# Nanobody mutations against an AraC/XylS-type helix-turn-helix protein

The starting design was a 120-residue nanobody (VHH) for which no reliable position on the target could be predicted. The target was an HTH araC/xylS-type domain-containing protein from Bacillota, possibly represented here by a single domain. All structures and effects on binding were computed, and should be read as plausible estimates rather than measurements.

Target sequence: MSSMDEVIMAINFIEANLTKKMDLDMISGAVHYSKYHLHRVFSDTVGLTIHDYIQRRQLTESAKLLVFSCKPIVQIAFLSGYQSQQAFTNAFTAMYRMPPNMYRENERFSPSE

Starting nanobody: QVQLVESGGGLVQAGGSLRLSCAASGSISEINIMGWYRQAPGKQREVVATSFGGNFFKYADSVKGRFTISRDNDKNTVDLQMNNLKPEDTADYYCRALISGLSGSIDLYWGQGTQVTVSS

Co-folded model of the target and the binder:
Amino acid sequence: MSSMDEVIMAINFIEANLTKKMDLDMISGAVHYSKYHLHRVFSDTVGLTIHDYIQRRQLTESAKLLVFSCKPIVQIAFLSGYQSQQAFTNAFTAMYRMPPNMYRENERFSPSE
Amino acid sequence: QVQLVESGGGLVQAGGSLRLSCAASGSISEINIMGWYRQAPGKQREVVATSFGGNFFKYADSVKGRFTISRDNDKNTVDLQMNNLKPEDTADYYCRALISGLSGSIDLYWGQGTQVTVSS
């Protein structure tokens, strides 16, 4: 199996498990590759580290939930693979430059203006 | 099914600018990642710039401050604005995308490439 095939397998695993806390051990186990090799090949192939890819995918999905659902922020944090609302809020704010509650307020009232 | 078509390459003097464009077409549900790679003569292919979604961009250190990637999700395009070009930027530039098809499958796609030559 080529390095390209293992990267695709890793991506498919990540995409199927976006609601969970993931780490490199889980992913490397799923694709049967060493953590060091997978980390390097993924970065070279995808252009992002595995951690960056996971984090940004989970936060992107959370932004959709903030705008298009009425779920409480603590529930969205859990559904995004975070173990606490504070960890989620910190990560979301770093990526979106505003806290989740403010993002929800702003995007619900001005999504297509 | 899915096709990536690059355009915009050419010959330019050092210090000049070029804009590359890549358009994705076909049976597309979602484009997760679009980006640009390059391969100079006798060198390994390297990542130049990566777009994730519409709001995150990552660049190789050698092009930071000079190249800007932008993405139009309505047109399924990604552009690379290359400013202050140097002879070491001479390479074949390839578009690459991670795309979800209408069947739900996820695959990586490459364009055929476009040549950029920067004369000194």

Residues were numbered sequentially along each chain, not by an antibody scheme. All mutations were in the nanobody, and each candidate was made from and compared with the running best, initially the starting design.

## 1. N32I and I106W

The sequence containing N32I and I106W was predicted to bind the target more tightly, and it became the running best. The nanobody now took up a defined position. I32, in CDR1, lay against target R57, while W106, in CDR3, covered target I11 and E15 and hydrogen-bonded through its backbone to target N12. Both mutations added nonpolar surface, which can suit an isoleucine or the aliphatic stems of arginine and glutamate, but their separate effects were not resolved.

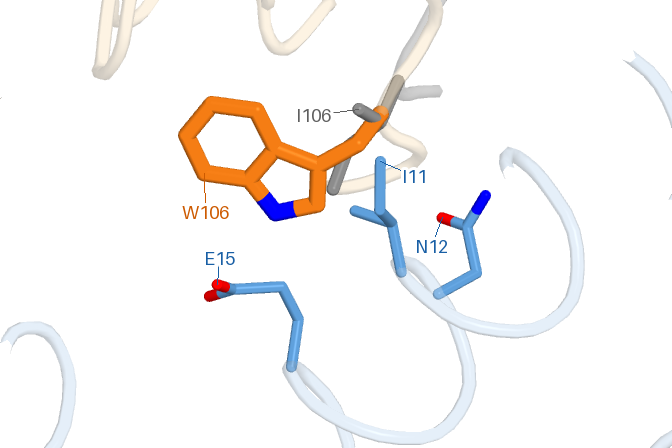
I106W beside target I11, N12 and E15, with the old side chain gray, the new one orange and target residues blue. The close-ups each come from a single predicted structure, whose polar contacts are dashed; the text follows the consensus of the predictions, so the two can differ.

## 2. I33L and L98W

When edited by I33L and L98W, the nanobody was expected to bind far less strongly, and the pair was discarded. I33 in CDR1 and L98 in CDR3 had both rested against target Y53, with L98 also reaching target I11. After mutation, no reliable complex emerged. Changing the branching of one side chain and greatly enlarging the other may have spoiled a close hydrophobic fit.

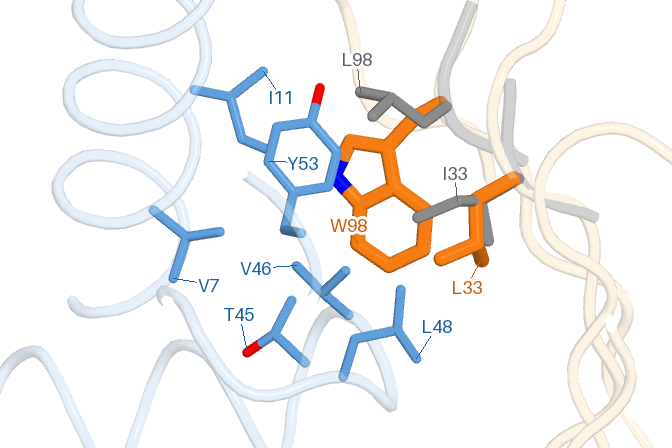
L98W and I33L laid onto the earlier design's pose, near target I11, V46, L48 and Y53.

## 3. I33L and F56L

The predicted consequence of I33L with F56L was a loss in binding, so the running best stood. I33 had contacted target Y53, and the ring of F56, in CDR2, had lain against target R56, an arrangement that can allow a cation–π interaction. The variant again lacked a dependable placement. I33L was common to this candidate and the preceding one, which cast suspicion on it, although removal of the ring could also have mattered.

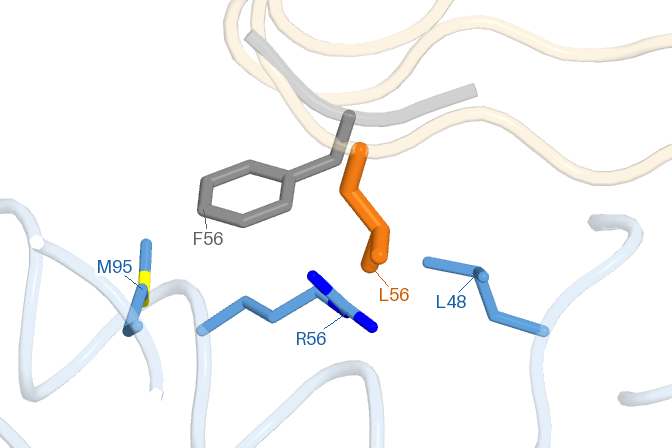
F56L laid onto the earlier design's pose, near target L48, R56 and M95.

## 4. F52Y and S100R

Versus the running best, the variant with F52Y and S100R was predicted to be the stronger binder, and both mutations were kept. F52, in CDR2, had sat among target L48, Y53, R56 and R57. Tyrosine retained all but the Y53 contact and gained hydrogen bonds to target T60 and the backbone of R56 and R57. CDR3 position 100 made no persistent contact in either form. A hydroxyl finding polar partners beside the ring was therefore the likelier explanation, though it was not isolated.

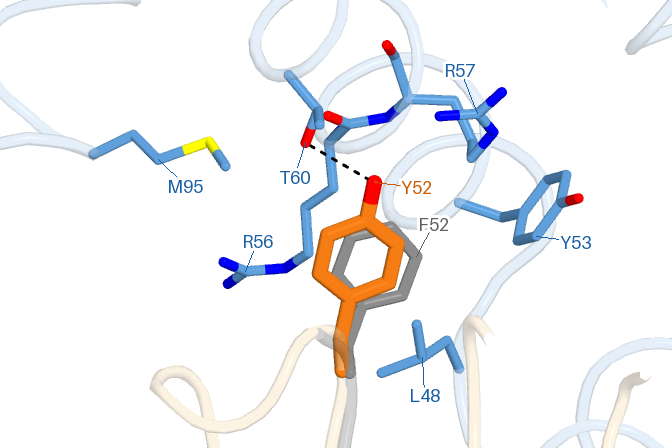
F52Y among target L48, Y53, R56, R57 and T60.

## 5. I32L and I33N

I32L together with I33N was computed to be strongly unfavorable and was not retained. These neighboring CDR1 isoleucines had met target R57 and Y53, respectively, and without them the nanobody could not be placed reliably. Asparagine put a polar amide where a hydrocarbon had met an aromatic ring, a plausible cost, but the change at position 32 may have shared responsibility.

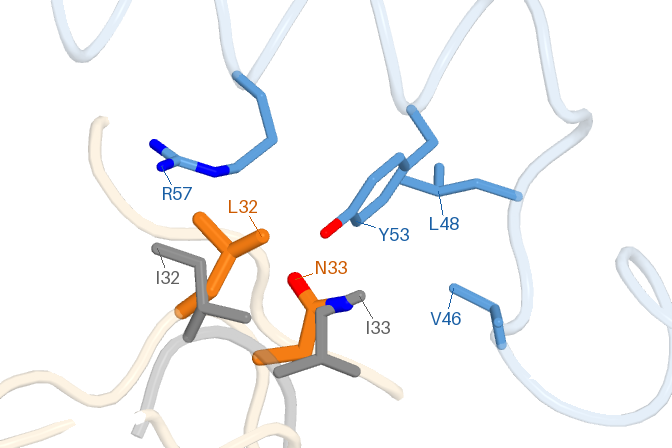
I32L and I33N near target V46, L48, Y53 and R57.

## 6. I33F

The sequence containing I33F alone was predicted to bind far more loosely and was set aside. I33 had leaned on target Y53, whereas the phenylalanine variant had no well-defined binding position. This single mutation showed that hydrophobic character was not enough at position 33. The site appeared to select for the compact, β-branched shape of isoleucine.

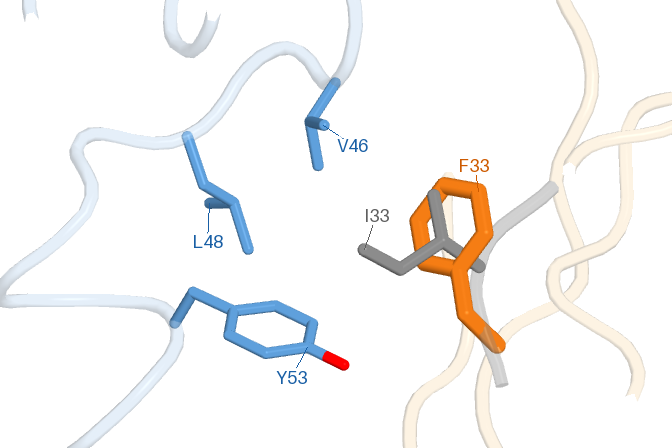
I33F near target V46, L48 and Y53.

## 7. L98V and W106N

With L98V and W106N, the nanobody was expected to bind less strongly, and neither was adopted. The shorter V98 still met target I11 but no longer reached Y53. N106 stayed against target I11 and hydrogen-bonded to N12, but gave up the contact with E15.

The changes spread to CDR2. Nanobody K58 gained a salt bridge with target D52, F56 met target Y96, and Y52 gained a hydrogen bond to target R56 while losing its contact with R57 and its bonds to the backbone of both arginines. The new interactions apparently did not make up for those lost.

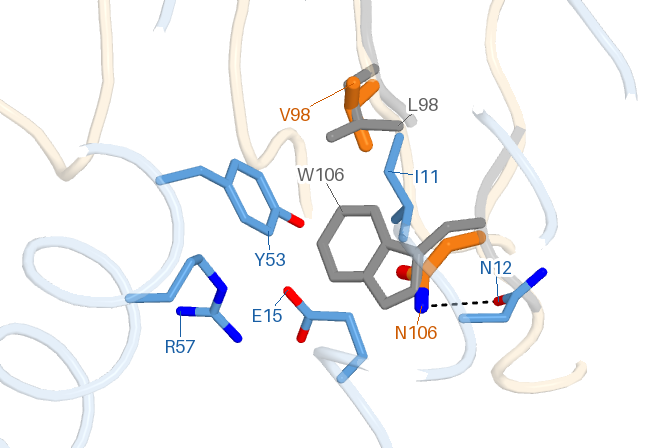
W106N and L98V with target I11, N12, E15, Y53 and R57.

## 8. W106F

For complex formation, W106F brought a predicted gain, and it entered the running best. Like tryptophan, phenylalanine lay over target I11 and E15 and kept the backbone hydrogen bond to N12. Elsewhere, nanobody Y52 lost its bond to the backbone of target R57. The contacts thus did not explain the improvement, although the smaller ring may have fitted the helix surface more easily.

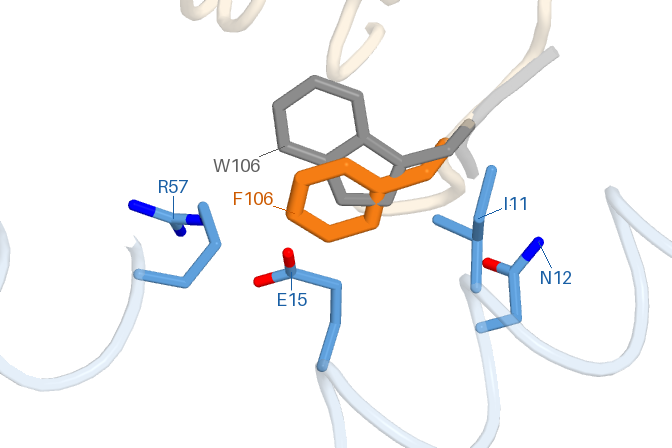
W106F with target I11, N12, E15 and R57.

## 9. F56Y and D107N

Relative to the running best, the variant with F56Y and D107N was modelled as the stronger binder and was carried forward. Y56 preserved the ring's contacts with target L48 and R56 and added a hydrogen bond to target D52, whose carboxylate is a good acceptor for a phenolic hydroxyl. CDR3 residue 107 only grazed target I8 before and after. The new bond offered a ready explanation, but removal of the negative charge at 107 could also have helped.

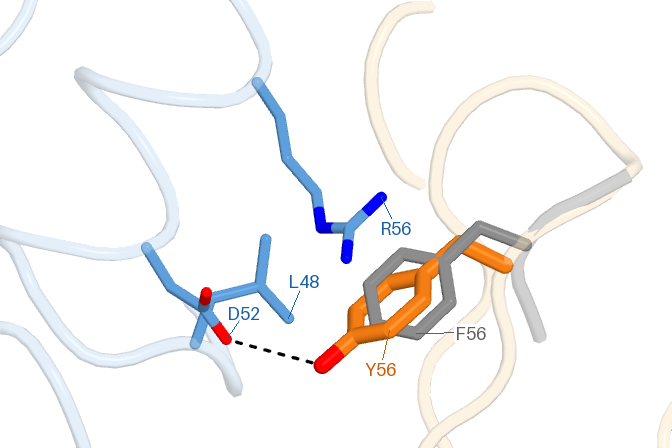
F56Y with target L48, D52 and R56.

## 10. I33S and R96N

The combination of I33S and R96N was predicted to be unfavorable and was dropped. I33 had by then been contacting target L48 as well as Y53, whereas the small, polar serine made no lasting contact. R96, at the base of CDR3, had lain along target T45 and hydrogen-bonded to its backbone, but asparagine only brushed that residue. Both replacements seemed too short to reach their partners properly.

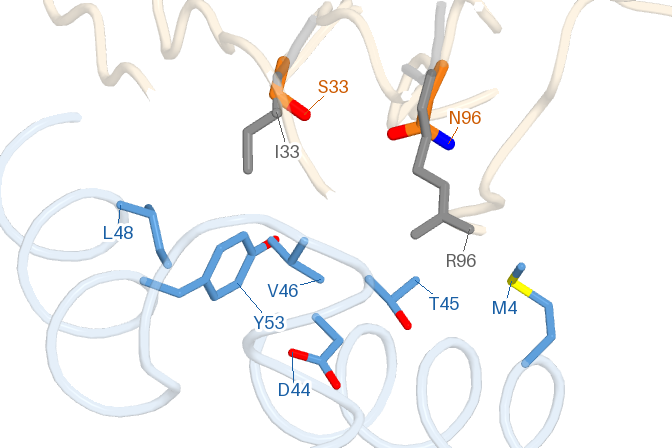
R96N and I33S near target T45, V46, L48 and Y53.

## 11. Y52L and K58L

The sequence containing Y52L and K58L was predicted to bind much more loosely, leaving the running best unchanged. L52 still touched target L48 and R56 but lost the R57 contact and the hydrogen bonds to T60 and the R56 backbone. In the same loop, K58 had skimmed target G47, L48 and T49, and its replacement settled against L48. Nanobody I32 also gained contact with target Y53. These nonpolar additions apparently could not offset the missing tyrosine, though K58L may have carried its own cost.

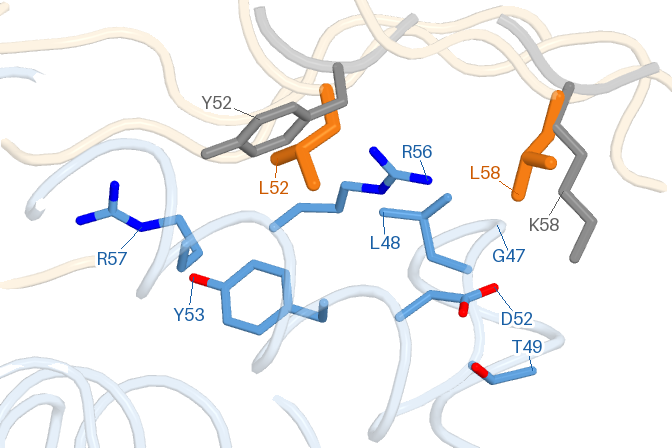
Y52L and K58L near target G47, L48, T49, R56 and R57.

## 12. G54E and S105T

Once edited by G54E and S105T, the nanobody was expected to bind more strongly, and this candidate became the running best. CDR2 position 54 had no stable contact with the target as either glycine or glutamate, and CDR3 position 105 touched target N12 only lightly as either serine or threonine. Direct contacts did not account for the gain. Altered loop flexibility or longer-range electrostatics remained possibilities.

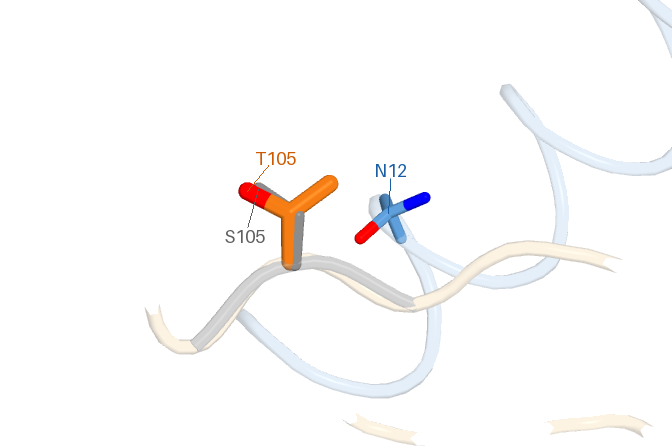
S105T beside target N12.

## 13. G101L and L102R

G101L with L102R made essentially no difference to predicted complex formation, and the running best was kept. Neither CDR3 position engaged the target consistently before or after mutation. Added bulk and a positive charge were probably tolerated because this stretch of the loop lay outside the interface.

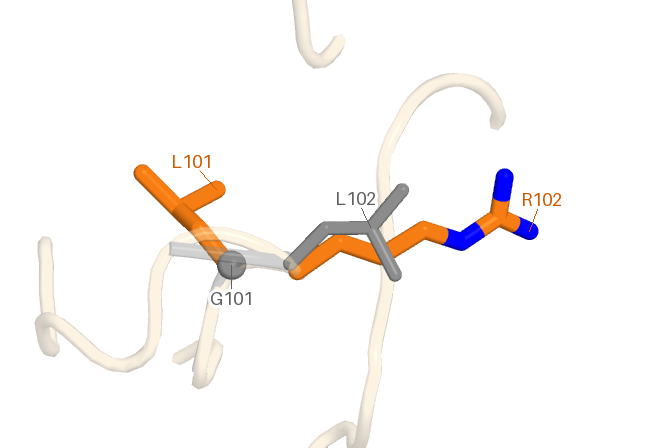
G101L and L102R, with no target residue close enough to be drawn.

## 14. I31V and G101L

Versus the running best, the variant with I31V and G101L was predicted to be about an equally good binder, and it was not taken up. Position 31 in CDR1, like position 101, had no sustained contact in either form. Trimming one hydrophobic side chain and adding another therefore seemed to leave the binding surface as it was.

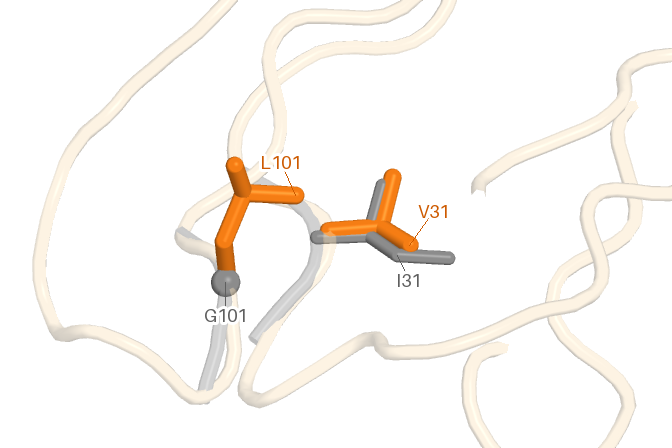
I31V and G101L, with no target residue near enough to appear.

## 15. I31V and I99V

The pairing of I31V and I99V had no appreciable computed effect and was not carried forward. Each mutation removed one carbon while preserving β-branching, and neither the old nor the new residues held a contact with the target. Although I99 adjoined L98 in CDR3, it did not share its neighbor's role at the interface.

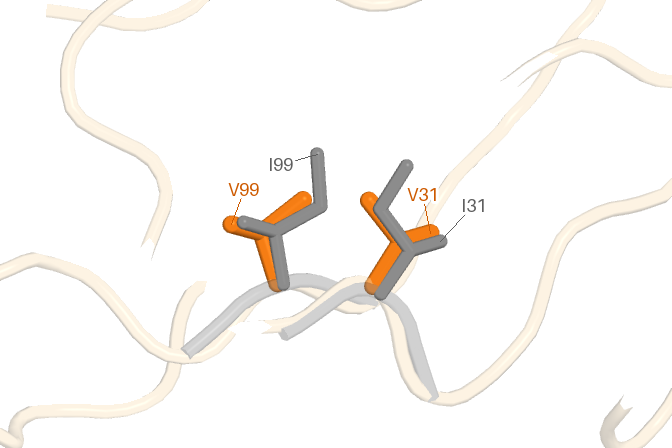
I31V and I99V, with no target residue within drawing range.

## 16. I99V and F106Y

The sequence containing I99V and F106Y was predicted to bind with roughly unchanged tightness, so I99 and F106 stayed. Position 99 remained out of steady contact. Y106 reproduced the ring's contacts with target I11, N12 and E15, kept the backbone bond to N12, and added a hydrogen bond to E15. That bond brought no evident benefit, perhaps because it merely replaced bonds to water.

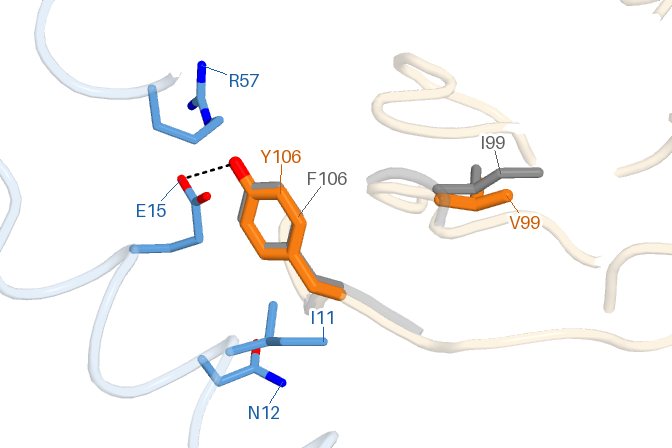
F106Y and I99V with target I11, N12, E15 and R57.

## 17. Y52E

Edited by Y52E alone, the nanobody was expected to bind far less strongly, and tyrosine was retained. E52 formed a salt bridge with target R56 and still touched L48 and R56. However, the R57 contact and the hydrogen bonds to T60 and the R56 backbone disappeared, as did a bond from nanobody T50 to the backbone of target G47. Despite its arginines, this site appeared to favor a hydroxyl-bearing ring over a complementary charge.

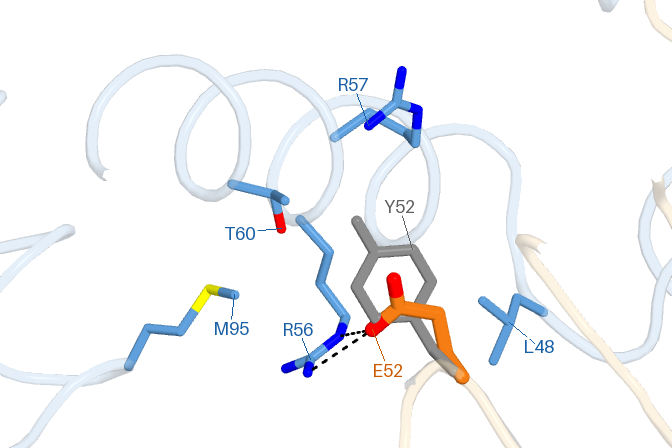
Y52E among target L48, R56, R57 and T60.

## 18. I31V

On its own, I31V left predicted complex formation about the same and was not adopted. Neither isoleucine nor valine maintained contact with the target. This agreed with the paired candidates containing I31V and suggested that their neutral results had not concealed large opposing effects.

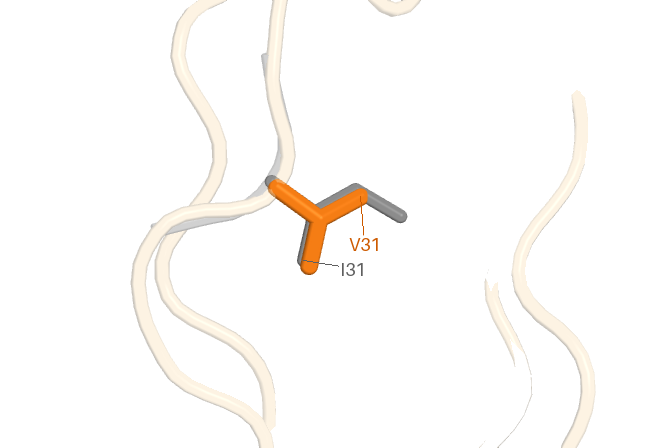
I31V, with no target residue close enough to be shown.

## 19. F106W and L108V

Against the running best, the variant with F106W and L108V was predicted to be the weaker binder and was discarded. W106 made the same contacts as phenylalanine with target I11, N12 and E15. In CDR3, L108 had spanned target M4, I8 and I11, whereas valine kept M4 and met T45 but lost both isoleucines. Reduced hydrophobic coverage was a plausible cause, and the result of candidate 8 suggested that returning to tryptophan also contributed.

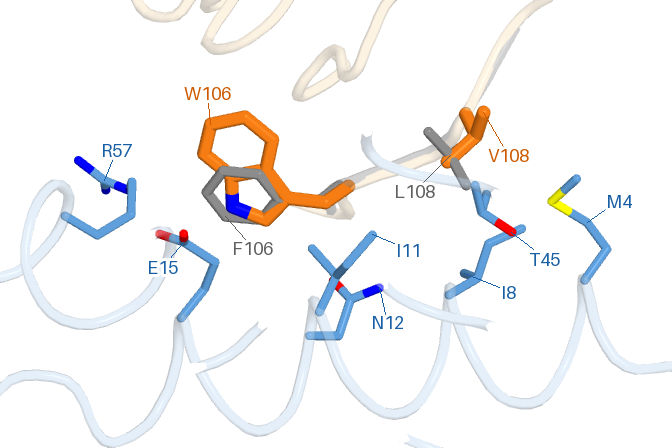
F106W and L108V with target M4, I8, I11, N12, E15 and T45.

## Final design and what the target favors

The best design overall was candidate 12, which carried N32I, F52Y, G54E, F56Y, S100R, S105T, I106F and D107N. It was predicted to bind far better than the starting nanobody, through a confidently modelled interface.

Final nanobody: QVQLVESGGGLVQAGGSLRLSCAASGSISEIIIMGWYRQAPGKQREVVATSYGENYFKYADSVKGRFTISRDNDKNTVDLQMNNLKPEDTADYYCRALIRGLSGTFNLYWGQGTQVTVSS

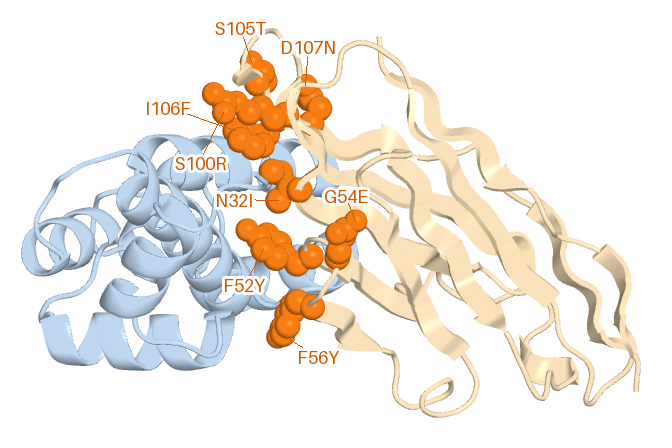
The whole final complex, with the target pale blue, the nanobody pale orange and side chains that differ from the start as orange spheres.

On the target's N-terminal helix, the predictions favored hydrophobic coverage. Nanobody L108 covered target M4, I8 and I11, framework W110 also met M4, and L98 bridged I11 and Y53. Position 106 was best served by a single aromatic ring, phenylalanine or comparably tyrosine, lying over target I11, N12 and E15.

Around target L48 and the helix bearing D52 to T60, they favored isoleucine at nanobody position 33 and tyrosines at 52 and 56, whose rings met L48 and R56 while their hydroxyls could reach polar partners. The target's segment from D44 to L48 offered backbone hydrogen bonds to nanobody Y37, T50 and R96, with V47 and K58 alongside. Of these supporting residues, only R96 and K58 were varied, and never alone.

The predictions argued against replacing I33 or removing the ring at 52, even in exchange for a salt bridge. Shortening R96, L98 or L108, or enlarging L98, was also disfavored, although that evidence came from paired mutations. Changes at 31, 99, 101 and 102, away from the interface, offered little in either direction.